# Substitutions in a helical minibinder against a DUF1127 protein

The target is a DUF1127 domain-containing protein from Paracoccaceae: MTSISTNQTARPASFFGRLIARLVERQQQAQAYRVTRRELSALTERELADLGITRGMIEDISAQAARRA

The starting design is an 83-residue minibinder: PPLAGLTPEERRRVRLRELEENIREIIRIAVDLLRRAYREFKEEHGGSLTPELRREFMREAGKPARGFLRNAIRQEILEFLNQ

This is the structural model for those sequences.
Amino acid sequence: MTSISTNQTARPASFFGRLIARLVERQQQAQAYRVTRRELSALTERELADLGITRGMIEDISAQAARRA
Amino acid sequence: PPLAGLTPEERRRVRLRELEENIREIIRIAVDLLRRAYREFKEEHGGSLTPELRREFMREAGKPARGFLRNAIRQEILEFLNQ
């Protein structure tokens, strides 16, 4: 079961610090998704073709951008 | 569908709906993470919390949650206004 010895003198700051990091990471990923989708969706078919992208690929590319963020 | 062919009014409506959806997602992220954090905090304290520990969690998790919400929502609103 869970060890408790590490919290003997530790303040909840490390726990809540991890919460902050999770919130920041999740927001960065969501922002990367939204920015990528918005920018690629604004392109014309010719512009997408110049990048080697079809309009049907935008969702997958945007999801991948979120994972890399 | 692409924005081409939409009137200015229709484009504004699409952008407003997008803003609303983004803000709802930001709130969902915070709620989901707070629920997870609350469960983890209970497990670190034997599976249940005294009233004092529950109040401590609300106070200490509330600070970063409010900061996250304020900053993320502000950023979405600023991006919307700059369009």

The site is helical. Target residues F15, F16, L19, I20 and L23 form a hydrophobic strip, bordered by R18, R22 and R26 and followed by the more polar Q27, R34 and R38. The binder meets it with two helices.

All structures and binding effects here are computed estimates that only experiments could confirm. Each mutant is compared with the parent, meaning the best design so far. Substitutions always refer to the binder.

## E18I and F57Q

Checked in silico, E18I with F57Q looks like a downgrade. In the parent's first helix, E18 forms a salt bridge with target R37, and in its second, F57 rests against target F16. The mutant has no reliable bound pose. Losing either the charge or the aromatic ring could be responsible.

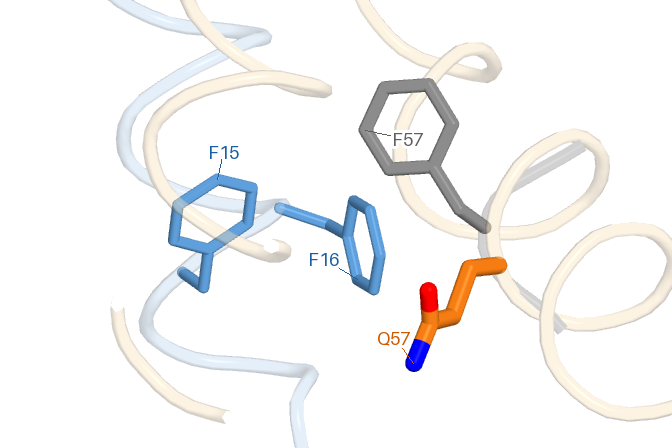
F57Q overlaid on the parent's pose near target F15 and F16, with the old side chain gray, the new one orange and target residues blue. The close-ups each come from a single predicted structure, whose polar contacts are dashed; the text goes by what most predictions agree on, which may be fewer bonds.

## A65V

The predicted outcome of A65V is no real change in binding. On the second helix, A65 just grazes target L23, and valine grazes target L19 as well. Such light contact apparently adds little, and the parent stays.

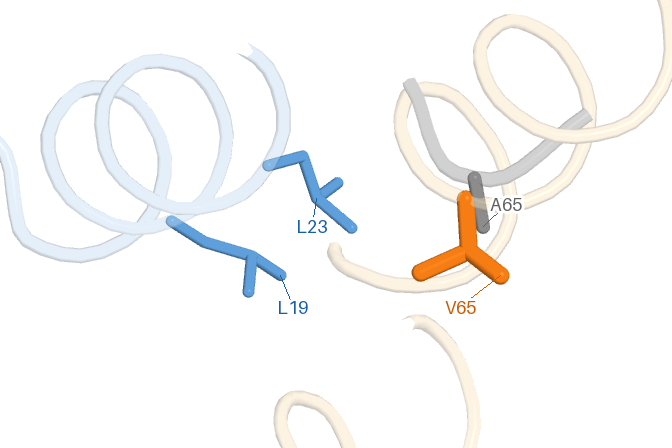
A65V beside target L19 and L23.

## F68K

The sequence containing F68K is predicted to bind more loosely. The parent's F68, on the second helix, lies against target L23 and Q27, whereas the mutant cannot be placed with confidence. Lysine probably makes a poor cover for leucine, and it brings positive charge to an arginine-rich target.

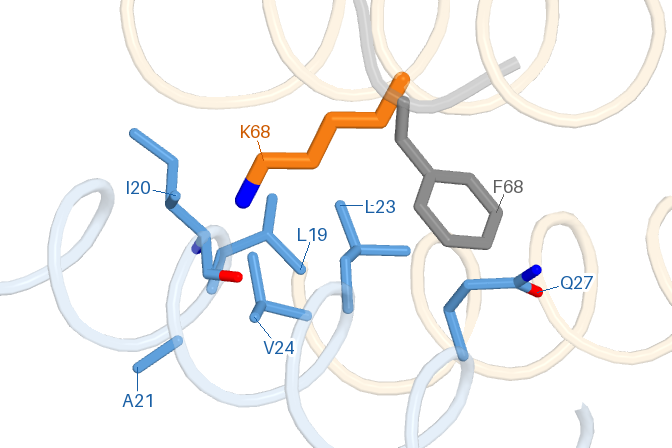
F68K overlaid on the parent's pose, with target L19, I20, L23 and Q27 among the residues shown.

## E76W

In silico, E76W looks like a step down. E76, late in the second helix, pairs with target R34. Tryptophan cannot form that salt bridge and needs much more room, either of which may explain why no dependable pose emerges.

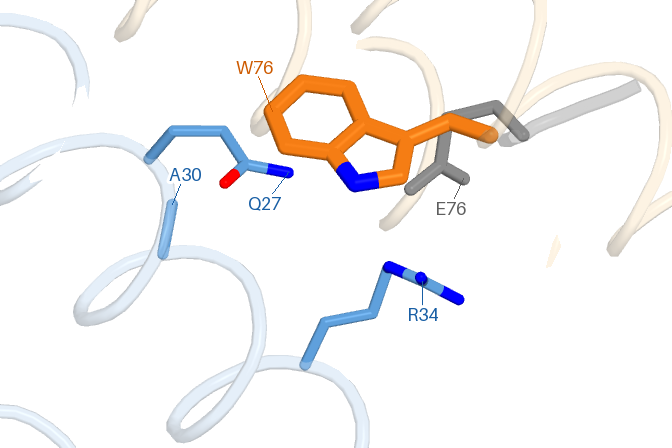
E76W near target Q27, A30 and R34.

## L33I and F68K

The computed outcome of L33I with F68K is a loss of binding. In the parent, L33 on the first helix touches target R22 and L23, while F68 covers target L23 and Q27. The mutant's pose is uncertain. Since F68K does this alone, we learn little about isoleucine at 33.

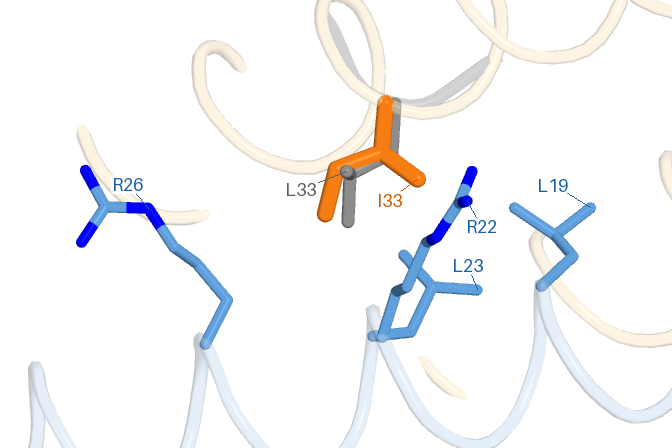
L33I overlaid on the parent's pose near target L19, R22, L23 and R26.

## E60P

The E60P mutant is expected to bind less tightly. E60 packs against target F16 from within the second helix. Proline lacks the backbone amide hydrogen that a helix uses, so it may distort this segment as well as remove the contact. No trustworthy pose is found.

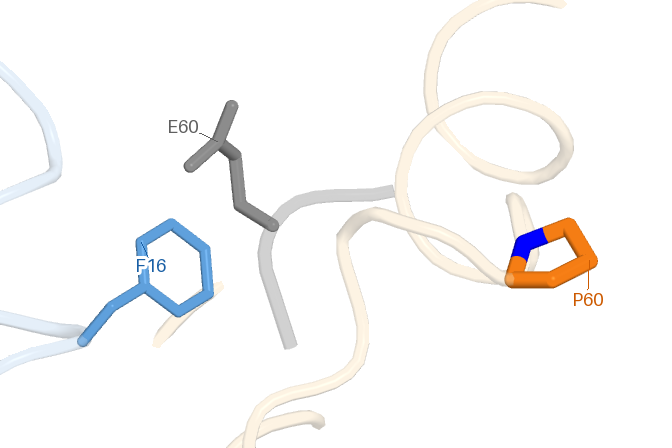
E60P overlaid on the parent's pose beside target F16.

## E40Y

On computation, E40Y looks like a downgrade. E40 does double duty on the first helix, lying against target F15 and forming a salt bridge with target R22. Tyrosine might pack against a ring but cannot supply the charge, which may be why the mutant has no well-defined pose.

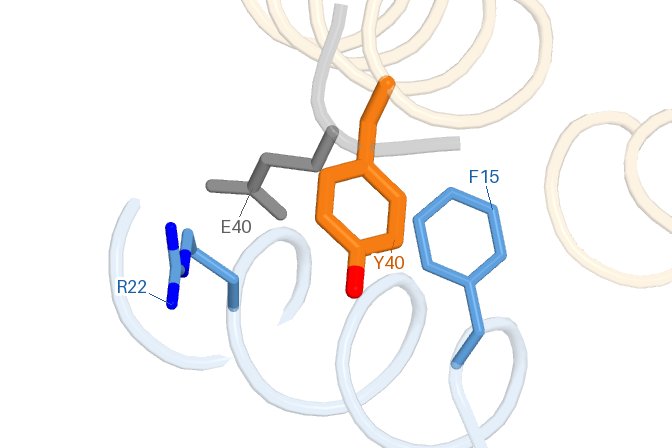
E40Y near target F15 and R22.

## R36E

The predicted outcome of R36E is a large gain in binding. R36, on the first helix, makes no lasting contact with the target, but glutamate here forms salt bridges with target R22 and R26. Neighboring packing grows too: binder L33 now reaches target L19 and R26, and binder P64 reaches target L19.

Reversing the charge probably turns repulsion into attraction and lets the helices settle together. A residue without contacts can still matter, because charges act at a distance. This mutant becomes the parent.

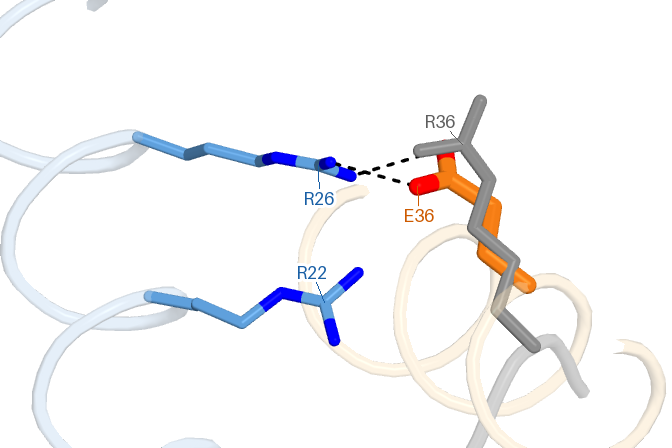
R36E with target R22 and R26.

## I29A

With I29A, the modelled binding is looser. I29, on the first helix, packs against target R26 and Q27. Alanine keeps no steady contact, and binder P64 also loses target L19. A methyl group seems too short to reach the nonpolar stems of these polar side chains.

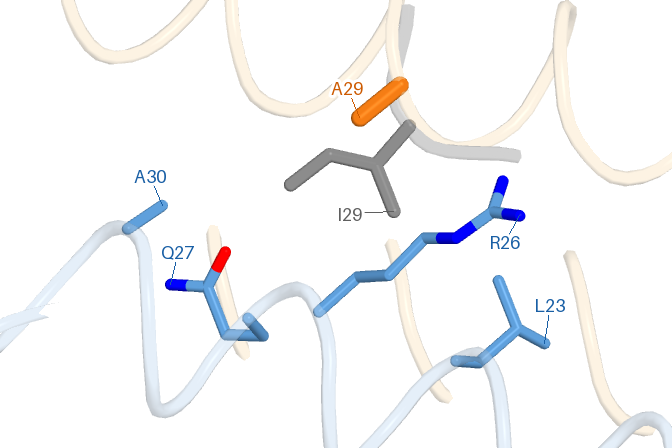
I29A near target L23, R26, Q27 and A30.

## E56I

Tested in silico, E56I looks like a downgrade. E56, on the second helix, only brushes target P12 and F16 in this parent. Isoleucine makes no persistent contact, and binder P64 again loses target L19. These small changes do not clearly explain the result, although losing negative charge near a basic target may contribute.

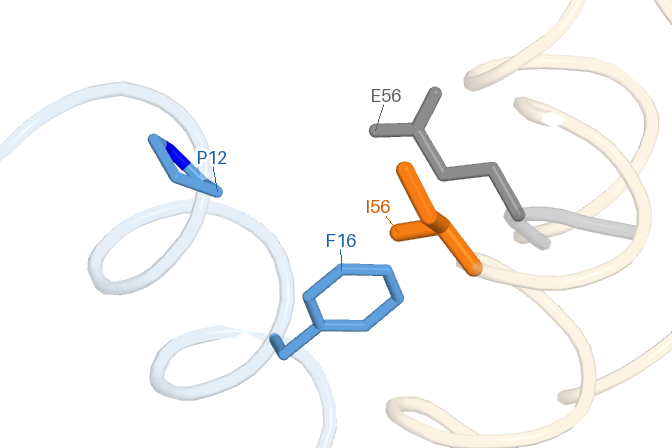
E56I near target P12 and F16.

## L33F

The computed outcome of L33F is a large loss of binding. L33 now sits among target L19, R22, L23 and R26. Phenylalanine keeps the leucines but loses the arginines, while binder A37 loses target F15 and binder P64 loses target L19. The ring is probably too bulky and props the helices apart.

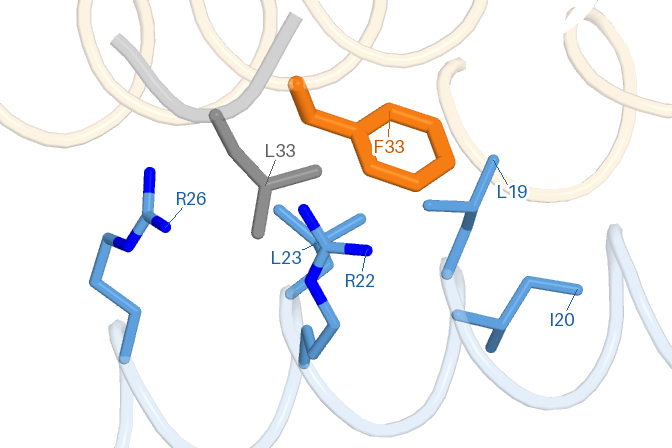
L33F among target L19, I20, R22, L23 and R26.

## I26W and L33G

The sequence containing I26W and L33G is predicted to bind far more loosely, and its pose cannot be established. On the parent's first helix, I26 skims target Q27 and L33 fills the center of the interface. Tryptophan could crowd the first position, while glycine empties the second and tends to destabilize helices. Their effects cannot be separated.

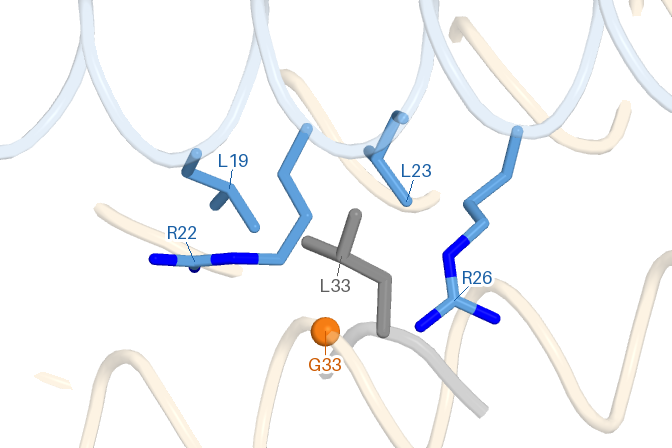
L33G near target L19, R22, L23 and R26.

## L33V

In silico, L33V looks like an upgrade. Where leucine touches target L19, R22, L23 and R26, valine packs only against target L23, so the contacts alone do not explain the gain. Taken with L33F, it suggests a tight space that suits a compact hydrophobic side chain. L33V joins R36E in the new parent.

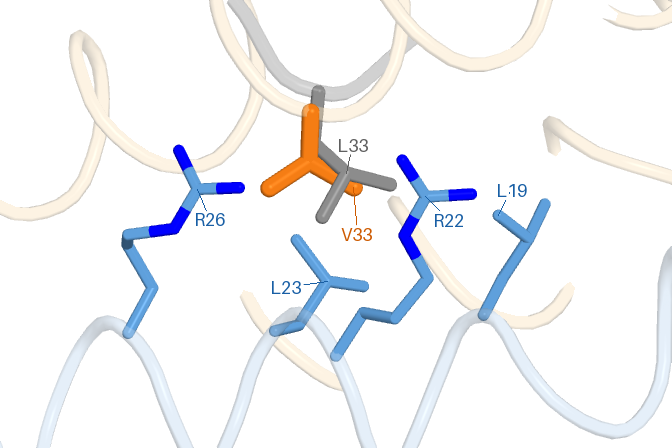
L33V among target L19, R22, L23 and R26.

## F41E

The predicted outcome of F41E is weaker binding. F41, on the first helix, packs against target F15 and F16, whereas glutamate pairs with target R11. Some contacts appear elsewhere, including binder E60 with target R11, but binder E36 loses its bridge to target R22, A37 loses target L19 and E40 loses target F15. The new salt bridge apparently cannot repay the lost aromatic packing.

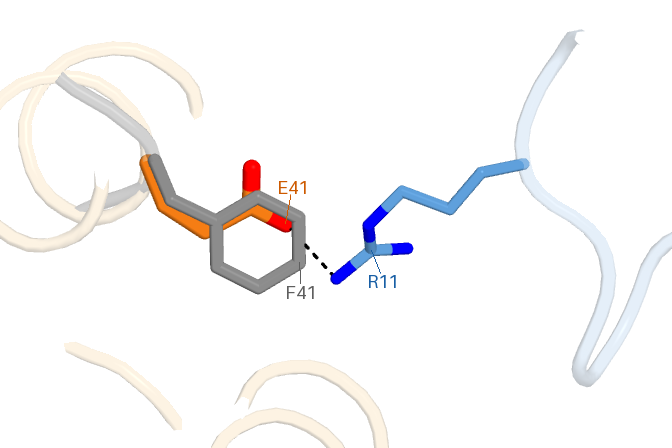
F41E beside target R11, with the parent overlaid on the mutant's pose.

## I29S

The I29S mutant is expected to bind more loosely. Isoleucine's packing against target R26 and Q27 gives way to faint contact with target R26 and A30. Binder V33 gains target R22, but binder A37 loses target L19. Serine and alanine both fall short here, suggesting that this position needs a larger nonpolar side chain.

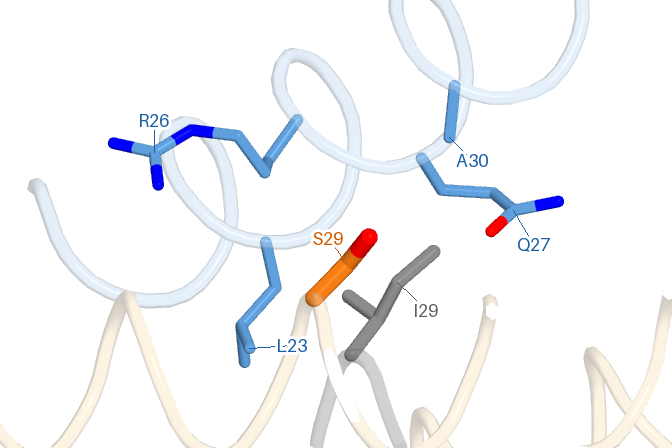
I29S near target L23, R26, Q27 and A30.

## A37V and A72M

Checked computationally, A37V with A72M looks like a downgrade. On the first helix, V37 touches target F15 and L19 just as alanine does. On the second, M72 packs against target Q27, which alanine only grazes in this parent.

Elsewhere, binder V33 gains target R22, L34 gains target L19 and E40 gains a bridge to target R18. However, binder I29 loses target Q27, E40 loses target F15 and F41 loses target F16. Added bulk may shift the fit, but neither substitution can be singled out.

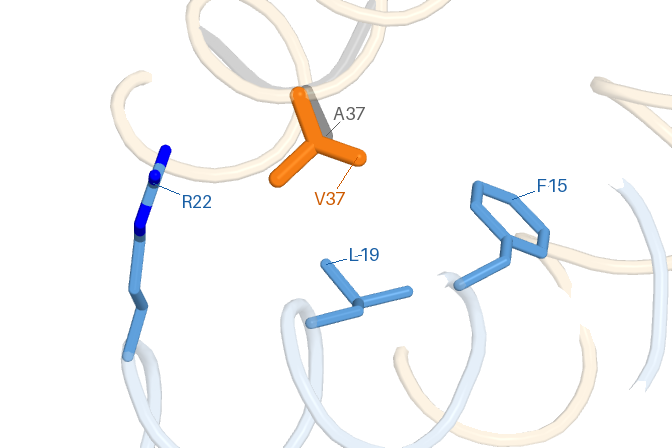
A37V near target F15, L19 and R22, with the parent overlaid on the mutant's pose.

## A4E

The computed outcome of A4E is essentially unchanged binding. Position 4 lies in a loop, where neither residue holds a contact with the target. Extra negative charge seems to do little this far from the site, and the parent is kept.

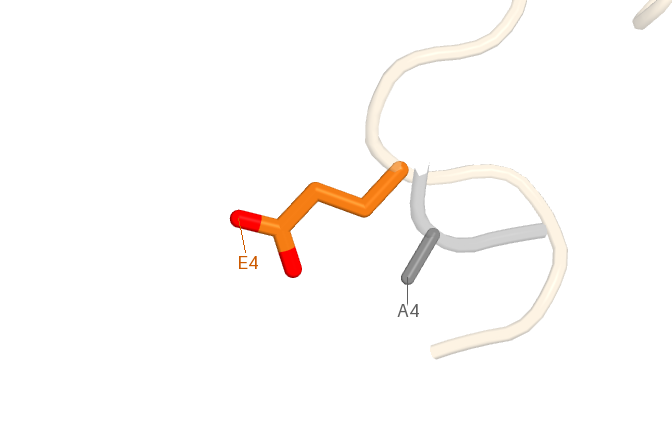
A4E, with the parent overlaid on the mutant's pose and no target residue close enough to show.

## E25Q and P64I

The sequence containing E25Q and P64I is predicted to bind more tightly. On the first helix, E25 packs against target A30 and forms a salt bridge with target R34, whereas glutamine hydrogen-bonds to that arginine. On the second, P64 touches target L19 and I20, and isoleucine extends this to target F16.

Binder I26 gains target Q27, V33 gains target R22 and E44 gains a bridge to target R18, while I29 loses target Q27 and A61 loses target F16. Isoleucine plausibly covers the hydrophobic strip better and makes a more regular helix, but neither substitution is tested alone. Both are carried forward.

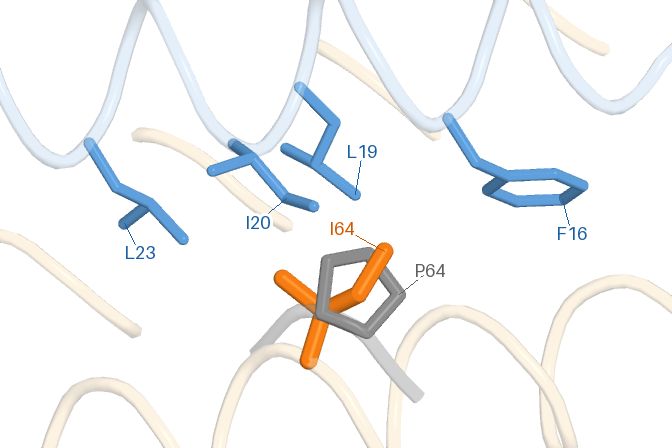
P64I against target F16, L19, I20 and L23.

## E56D

In silico, E56D looks like a wash. Aspartate gives up glutamate's glancing contact with target P12 and F16, and the parent stays. Isoleucine also loses that contact but fares worse, so charge or polarity may matter more here than touch.

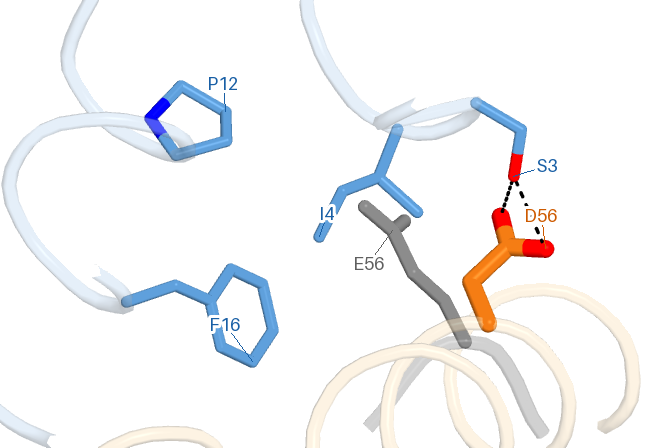
E56D near target S3, I4, P12 and F16.

## What this target wants from a binder

The best design carries E25Q, L33V, R36E and P64I, and is predicted to bind far better than the start, with a confidently modelled interface: PPLAGLTPEERRRVRLRELEENIRQIIRIAVDVLREAYREFKEEHGGSLTPELRREFMREAGKIARGFLRNAIRQEILEFLNQ

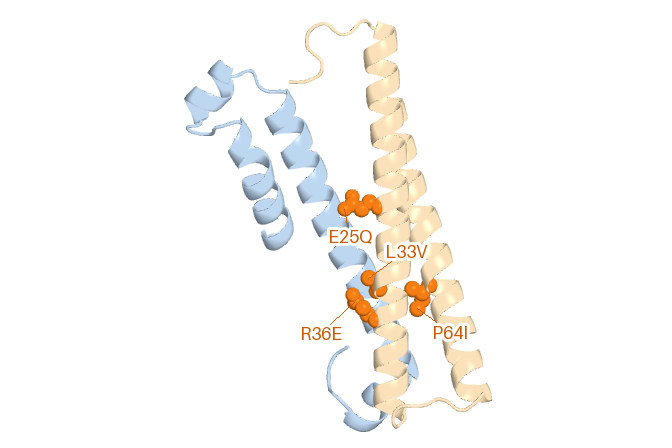
The final complex, with the target pale blue, the binder pale orange and side chains that differ from the start as orange spheres.

The predictions favor well-fitted nonpolar cover for the target's hydrophobic strip. Binder F41 and F57 meet target F15 and F16, I64 spans target F16, L19 and I20, and F68 covers target L23 and Q27. Binder A37 sits against target F15 and L19. Size matters in both directions, with compact valine preferred at 33 and isoleucine preferred over smaller residues at 29.

Around the strip, the predictions favor acidic side chains facing arginines. Binder E36, the clearest single gain, pairs with target R22 and R26, while E40 pairs with target R22, E44 with target R18 and E76 with target R34. Binder N22 and Q25 add hydrogen bonds to target R34, and Q83 to target R38.

They disfavor positive charge at 36 or 68, an aromatic ring at 33, proline at 60 and isoleucine at 56. Above all, they favor keeping each kind of chemistry in its place: avoid trading the aromatics at 41 and 68 for charges, or the glutamates at 40 and 76 for aromatics.